# Designing a nanobody against a thioesterase domain-containing protein

The target is a thioesterase domain-containing protein, or possibly one domain of it.

Target sequence: MIHLRKEVTPEYLNGLGKEFLPELLNVEIVSLEEGRLTGSMEISHFHMAPNGYLHAASIIALADTCCGYGTAAHLPEGALGFTTIELKSNHLSTQRDGKILCVSTAQHIGRTTQVWDAIVTSAETGKKIAMFRCTQMILWPKN

Starting nanobody, numbered sequentially along the chain: QVQLQESGGGLVQAGGSLRLSCAASGNTNSRSPVGWYRQAPGKEREFVAAIIIYGLLSYADSVKGRFTISRDNAKNTVYLQMNSLKPEDTAVYYCASDLEEYWGQGTQVTVSS

Co-folded model of the target and the binder:
Amino acid sequence: MIHLRKEVTPEYLNGLGKEFLPELLNVEIVSLEEGRLTGSMEISHFHMAPNGYLHAASIIALADTCCGYGTAAHLPEGALGFTTIELKSNHLSTQRDGKILCVSTAQHIGRTTQVWDAIVTSAETGKKIAMFRCTQMILWPKN
Amino acid sequence: QVQLQESGGGLVQAGGSLRLSCAASGNTNSRSPVGWYRQAPGKEREFVAAIIIYGLLSYADSVKGRFTISRDNAKNTVYLQMNSLKPEDTAVYYCASDLEEYWGQGTQVTVSS
Repeated sequence: MIHLRKEVTPEYLNGLGKEFLPELLNVEIVSLEEGRLTGSMEISHFHMAPNGYLHAASIIALADTCCGYGTAAHLPEGALGFTTIELKSNHLSTQRDGKILCVSTAQHIGRTTQVWDAIVTSAETGKKIAMFRCTQMILWPKN
Repeated sequence: QVQLQESGGGLVQAGGSLRLSCAASGNTNSRSPVGWYRQAPGKEREFVAAIIIYGLLSYADSVKGRFTISRDNAKNTVYLQMNSLKPEDTAVYYCASDLEEYWGQGTQVTVSS
């Protein structure tokens, strides 16, 4: 019923992020398929919290972007867009350099809501860094 | 404030084509959703087509395959190309932007059989 929109590609999504937060934080979309999106973030000094480890918000920015782009790619026909109404992140470990990966997966793709999970891991070791979930409200024309 | 002005309406025979324009002025945002709606006399206004979040396109089932929405950001103008028109497409067509916050005054499209 609701399926991946053909015009949405990793290249399209990466173009959207130019001059905005995804570019600033080195977020790149690697792959996209029905119900699943993979992104990456090359870690720099500006991703760190003052304690010298990844700021939780840097990890959240990667996961939220991957879920939001997943939602946009699976918007039902007739919808105007979406807005995030809730997110939760559980931070399980950290990383100070290199690259982290995020795989977002659709858990529910409905007419009025979508729920997406994301798992963030080290690109180098596969270590799980965070577990993330968000709920998106789908916006429809009022009349 | 955004002002929207539709143009391009008129009388056309069934099977014909028209292109509507929606010129935007004021404090415009080229990344905001913008769309076309229509209202026939005595009917509720209905959704036709939109450029939505992230530049994606959305169409009502009744016009899919026949109508095409597009945007020229340099001109701050959104177009609705209407092909294979039918008498039931007869309506006043309205442009709306920013999640239906701003509306134009409408342009009449009349399709004769």

Every structure here, and every verdict on whether a change helps, harms or maintains binding, is computed rather than measured.

## Candidate 1: I52Y+L57D

What happens when I52Y+L57D brings a ring and an acid into the binder's CDR2?

Prediction: The candidate scores far below the starting design, which remains the running best. Originally, I52 rests against the target's A79 and L80, and the backbone of L57 hydrogen-bonds to the target's R5. With both replaced, the nanobody cannot be placed reliably on the target, so there are no new contacts to interpret.

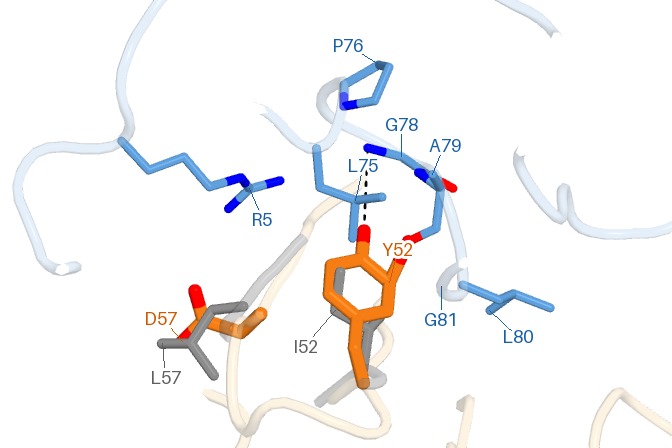
I52Y+L57D near the target's R5, A79 and L80, with old side chains in gray, new ones in orange and target residues in blue. In every panel, a dashed line is a polar contact in that particular model; the description keeps to bonds found in a majority of the models.

## Candidate 2: S32G+I52L

How does the binder fare with S32G in CDR1 and I52L in CDR2?

Prediction: It scores far below the running best, with no trustworthy binding arrangement. S32 has no consistent contact to lose, though glycine could loosen its loop. Leucine is as hydrophobic as isoleucine but branches farther from the backbone, which may alter the fit against the target's A79 and L80.

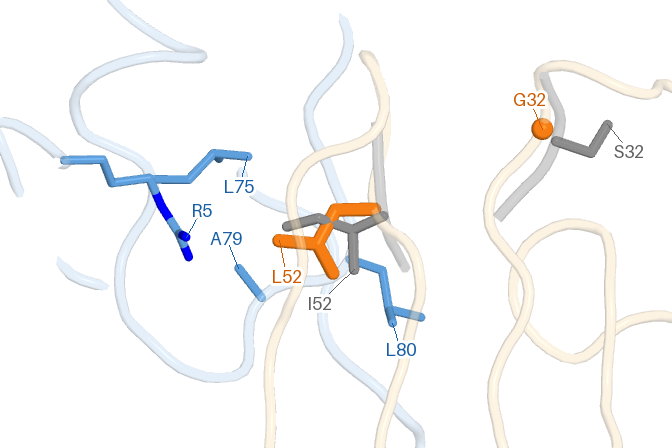
S32G+I52L, with the target's L75, A79 and L80.

## Candidate 3: I52L+Y54F

What comes of I52L+Y54F, both in CDR2?

Prediction: This pair also scores far below the running best, and its placement is uncertain. The binder's Y54 lies against the target's L16, Y69, A72 and F82 and hydrogen-bonds through its backbone to the target's Y12. Phenylalanine keeps both ring and backbone, but its own effect cannot be separated from that of I52L.

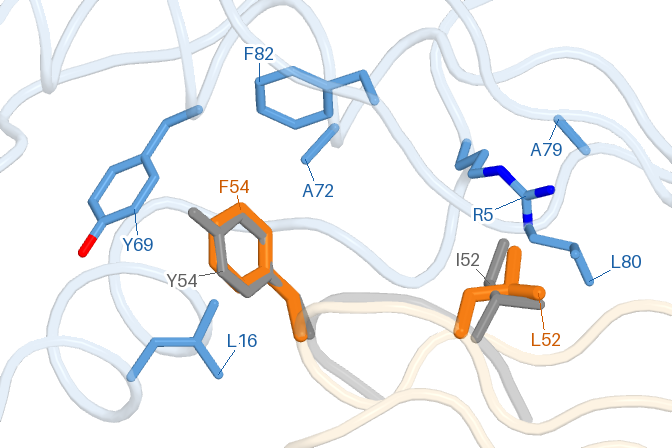
I52L+Y54F, with the target's L16, Y69, A72, L80 and F82.

## Candidate 4: I52L+I53V

Where does I52L+I53V, at adjacent CDR2 positions, leave the design?

Prediction: It scores far below the running best, again without a dependable placement. The binder's I53 forms a backbone-to-backbone hydrogen bond with the target's L80 and covers G81 and F82 on the same strand; valine would have less reach. I52L is common to three such outcomes and is the likely culprit, although it never appears alone.

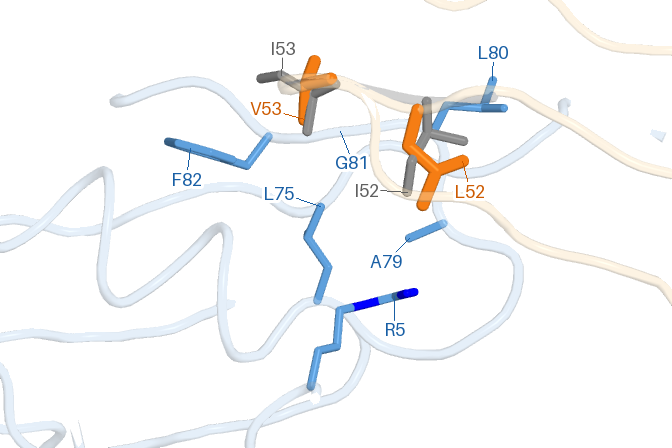
I52L+I53V, with the target's A79, L80, G81 and F82.

## Candidate 5: L99F

What does L99F do in CDR3?

Prediction: The candidate scores about level with the running best and is not kept. The binder's L99 touches the target's L80, while phenylalanine reaches L139 as well. The binder's P33 also meets the target's L80. These hydrophobic strand residues evidently have room for a ring, but the added contact brings no clear predicted gain.

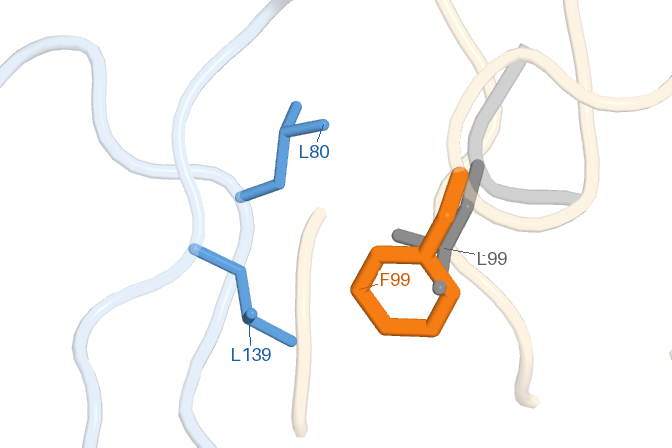
L99F, with the target's L80 and L139.

## Candidate 6: E100G

What follows when E100G removes a CDR3 side chain?

Prediction: The candidate scores above the starting design and becomes the running best. Glutamate leans on the target's P141 and hydrogen-bonds to the backbone of K142, whereas glycine only grazes K142. However, the binder's neighbouring L99 now makes a backbone-to-backbone hydrogen bond with that residue. Glycine's flexibility may let the loop settle closer.

Elsewhere, the binder's P33 meets the target's L80, and its S58 hydrogen-bonds to the target's E77. Framework residues F47 and K64 lose touch with the target's P141 and E77, respectively.

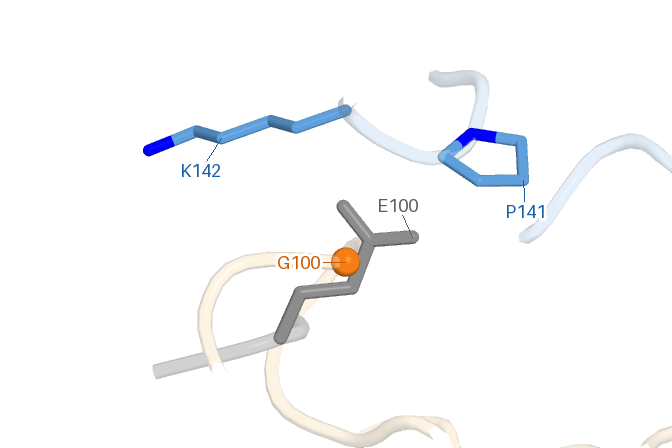
E100G, with the target's P141 and K142.

## Candidate 7: L56D+L99I

What is the effect of L56D in CDR2 together with L99I in CDR3?

Prediction: The pair scores below the running best. Isoleucine preserves the contacts of position 99. Aspartate gains a salt bridge with the target's R5 and still touches Y12, but gives up leucine's contacts with V8 and A72. The target's E77 loses its hydrogen bond to the binder's S58 and gains one to the backbone of D61, bringing like charges close. The salt bridge probably fails to repay the lost hydrophobic packing and this repulsion.

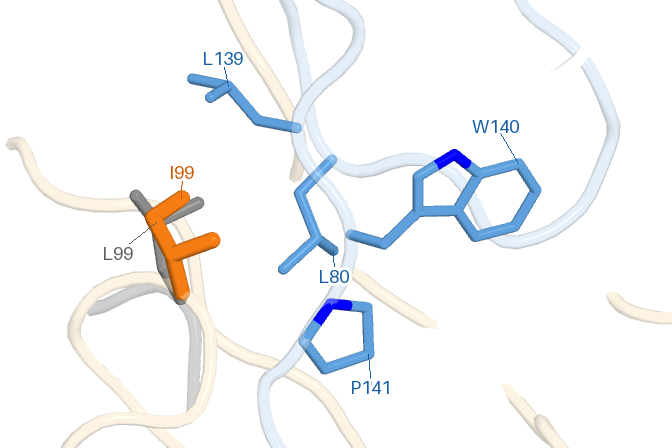
L99I, with the target's L80, L139, W140 and P141.

## Candidate 8: R31G+L57F

How does R31G in CDR1 combine with L57F in CDR2?

Prediction: The result scores roughly even with the running best, which stays in place. Glycine drops arginine's contact with the target's F20. Phenylalanine merely brushes the target's R5 and E7, without leucine's backbone hydrogen bond to R5. The binder's S58 switches its hydrogen bond from the target's E77 to R5, while the binder's F47 and D61 approach E77. The original contacts seem dispensable, or are offset by this rearrangement.

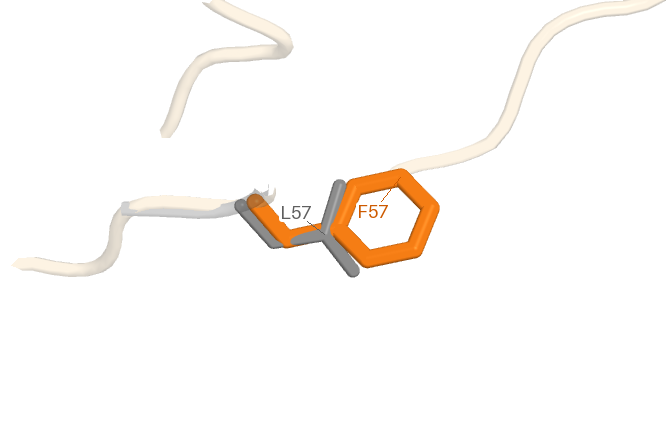
L57F, with no target residue near enough to be drawn.

## Candidate 9: P33K+I53F

What happens with P33K in CDR1 and I53F in CDR2?

Prediction: The design scores far below the running best. Lysine still touches the target's L80, and phenylalanine retains isoleucine's backbone bond to L80 and its contacts with G81 and F82. The contacts therefore do not explain the drop. Lost proline rigidity, a charge beside a hydrophobic residue or crowding by the ring could each contribute.

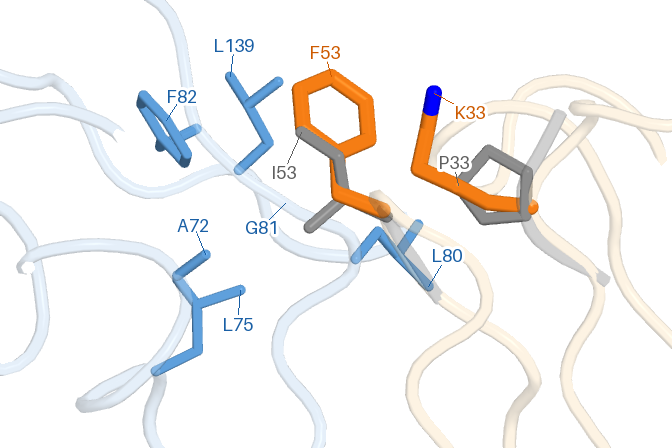
P33K+I53F, with the target's L80, G81 and F82.

## Candidate 10: Y54W+S58R

What does CDR2 make of the larger side chains in Y54W+S58R?

Prediction: This candidate scores far below the running best. Tryptophan keeps tyrosine's packing partners and adds the target's G68, but loses the backbone hydrogen bond to Y12. Arginine trades serine's bond to the target's E77 for a salt bridge with E7 and a bond to the backbone of A72, while pressing against the similarly charged R5.

The binder's L56 and L57 lose their holds on the target's V8 and R5, respectively, and its D61 nears the target's acidic E77. The extra bulk may displace the loop.

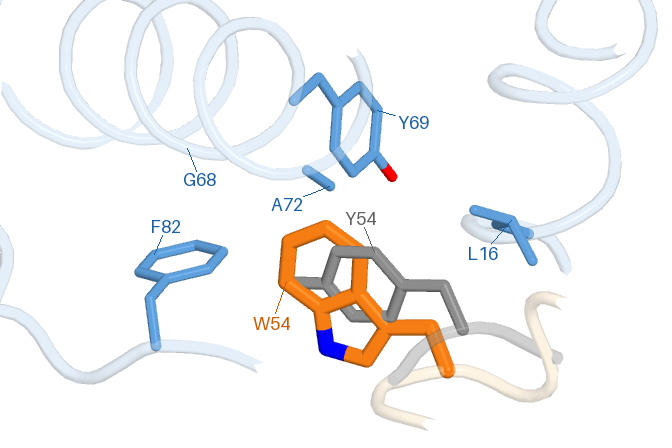
Y54W, with the target's L16, G68, Y69, A72 and F82.

## Candidate 11: I52M+L99F

How does I52M in CDR2 work alongside L99F in CDR3?

Prediction: The pair scores above the running best, and both changes are carried forward. In the design with G100, the binder's I52 touches only the target's L80; methionine reaches L75 and A79 too. F99 keeps the same partners as leucine. Since L99F alone made little difference earlier, methionine is the likelier source of the gain, though the two may cooperate. Its flexible, unbranched chain may fit where leucine and tyrosine do not.

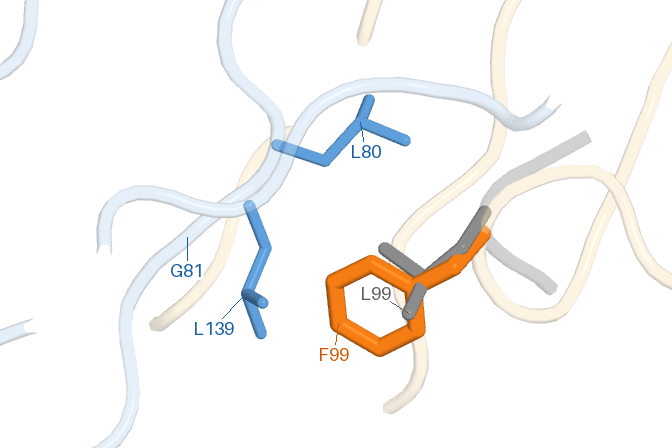
L99F, with the target's L80, G81 and L139.

## Candidate 12: R31M+P33F

What results from R31M+P33F, both in CDR1?

Prediction: The candidate scores far below the running best. Methionine loses arginine's contact with the target's F20, phenylalanine takes over proline's contact with L80, and the binder's K64 gains a salt bridge with the target's E77. Losing the F20 contact was tolerated in candidate 8, so suspicion falls on replacing P33, which may shape the loop.

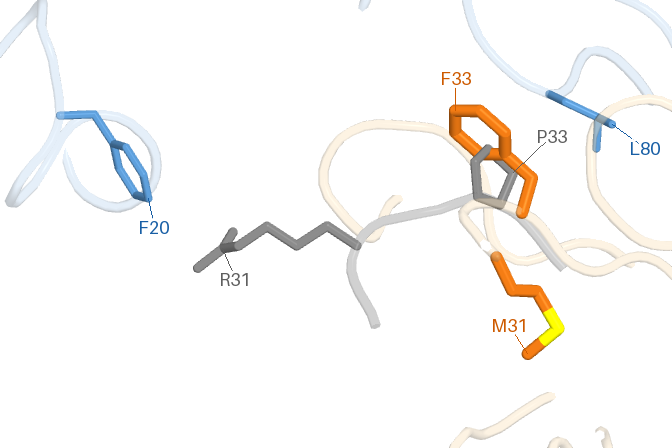
R31M+P33F, with the target's F20 and L80.

## Candidate 13: I53A

What does I53A alone do to CDR2?

Prediction: It scores below the running best. Alanine keeps the backbone hydrogen bond with the target's L80 but no longer covers G81 and F82, and the binder's L56 loses the target's A72. This single change suggests that isoleucine's hydrophobic side chain contributes beyond the backbone pairing.

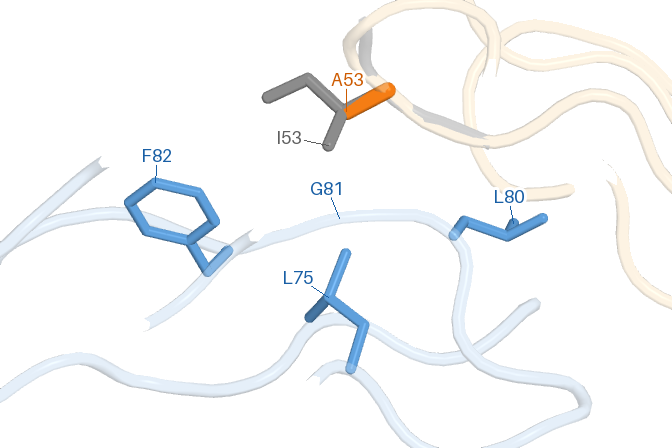
I53A, with the target's L80, G81 and F82.

## Candidate 14: S58D+G100R

What comes of adding charges through S58D in CDR2 and G100R in CDR3?

Prediction: The design scores far below the running best. Serine hydrogen-bonds to the target's E77 and the backbone of G78; aspartate loses both bonds and probably repels E77. Arginine, unlike glycine, rests on the target's P141 and bonds to the backbone of K142. The binder's I53 gains packing against the target's L80, but its Y37, F47 and M52 lose the target's P141, G78 and L75, respectively, suggesting a wider disturbance.

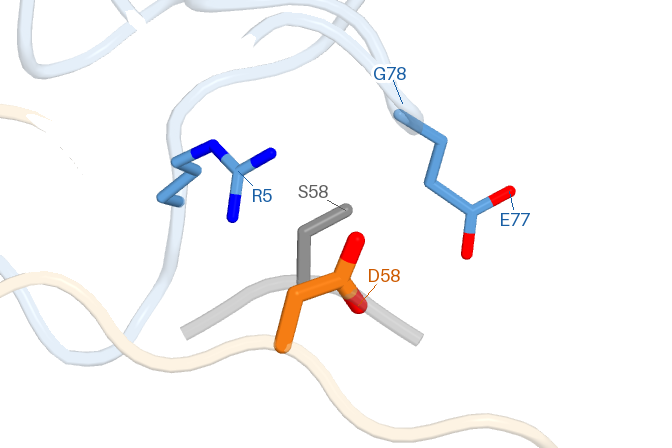
S58D, with the target's R5, E77 and G78.

## Candidate 15: S58T+G100E

How do the same two positions respond to S58T+G100E?

Prediction: This combination scores far below the running best. Threonine preserves serine's hydrogen bonds, though not its packing against the target's E77. Glutamate regains the target's P141 and the bond to the K142 backbone, while the binder's F99 loses its own backbone bond to that residue. This mirrors candidate 6 and supports glycine at 100, although threonine may share the cost.

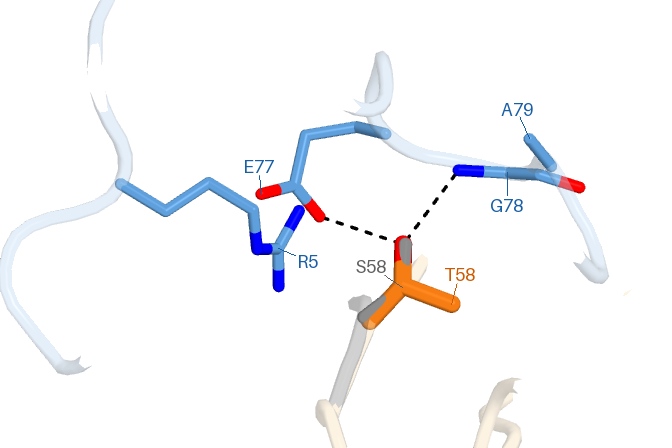
S58T, with the target's R5, E77, G78 and A79.

## Candidate 16: M52N+F99L

Where does the binder stand with M52N in CDR2 and F99L in CDR3?

Prediction: It scores far below the running best. Leucine keeps the contacts at 99, but the shorter, polar asparagine retains only the target's L80, leaving L75 and A79. The binder's I53, Y54 and L56 shift from the target's F82, Y69 and A72 toward L80, L75 and R5, respectively. Position 52 appears to help seat the whole loop.

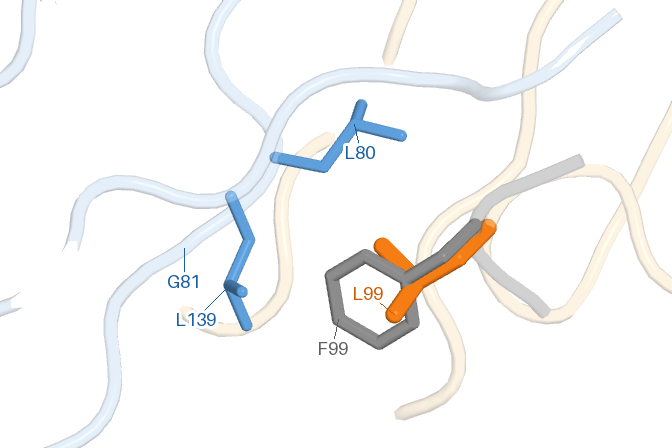
F99L, with the target's L80, G81 and L139.

## Candidate 17: G55F+E101N

What happens with G55F in CDR2 and E101N in CDR3?

Prediction: The pair scores above the running best and is kept. The binder's G55 only skims the target's Y12, whereas phenylalanine lies against the hydrophobic helix residue L16. The binder's E101 has no lasting contact, whereas asparagine touches and hydrogen-bonds to the target's K142. Either new interaction could account for the gain.

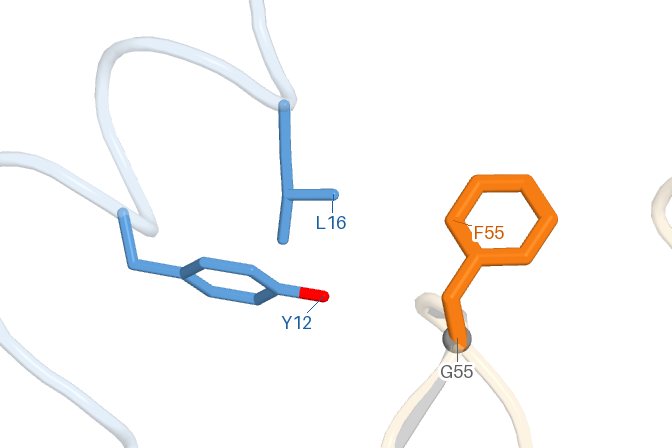
G55F, with the target's Y12 and L16.

## The final design

Candidate 17 is the best overall. It carries I52M+G55F+L99F+E100G+E101N, scores far above the starting design and has a confidently modelled interface.

Final sequence: QVQLQESGGGLVQAGGSLRLSCAASGNTNSRSPVGWYRQAPGKEREFVAAIMIYFLLSYADSVKGRFTISRDNAKNTVYLQMNSLKPEDTAVYYCASDFGNYWGQGTQVTVSS

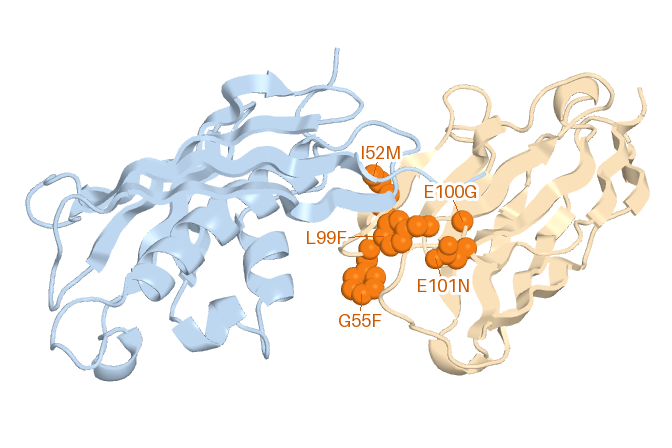
The whole final complex, with the target in pale blue, the binder in pale orange and side chains that differ from the start as orange spheres.

## What this target wants from a binder

The predictions favor a hydrophobic CDR2 at the centre of the interface. Methionine at 52 spans the target's L75, A79 and L80, while isoleucine at 53 pairs with the L80 backbone and covers G81 and F82. The binder's Y54, F55 and L56 supply aromatic and aliphatic surface for the target's Y12, L16, Y69, A72 and V8.

Around that centre, the predictions favor a small serine at 58 to hydrogen-bond with the target's E77 and G78, and proline at 33 beside its L80. In CDR3, they favor leucine or phenylalanine at 99 against the target's L80 and L139, glycine at 100, and a neutral, polar asparagine at 101 for the target's K142.

They disfavor trimming I53 to alanine and restoring glutamate at 100. With less certainty, because the changes come in pairs, they also disfavor leucine, tyrosine or asparagine at 52, tryptophan at 54, charges at 56 or 58, and replacing P33. New salt bridges are not enough to lift the predicted binding of any candidate that gains one here.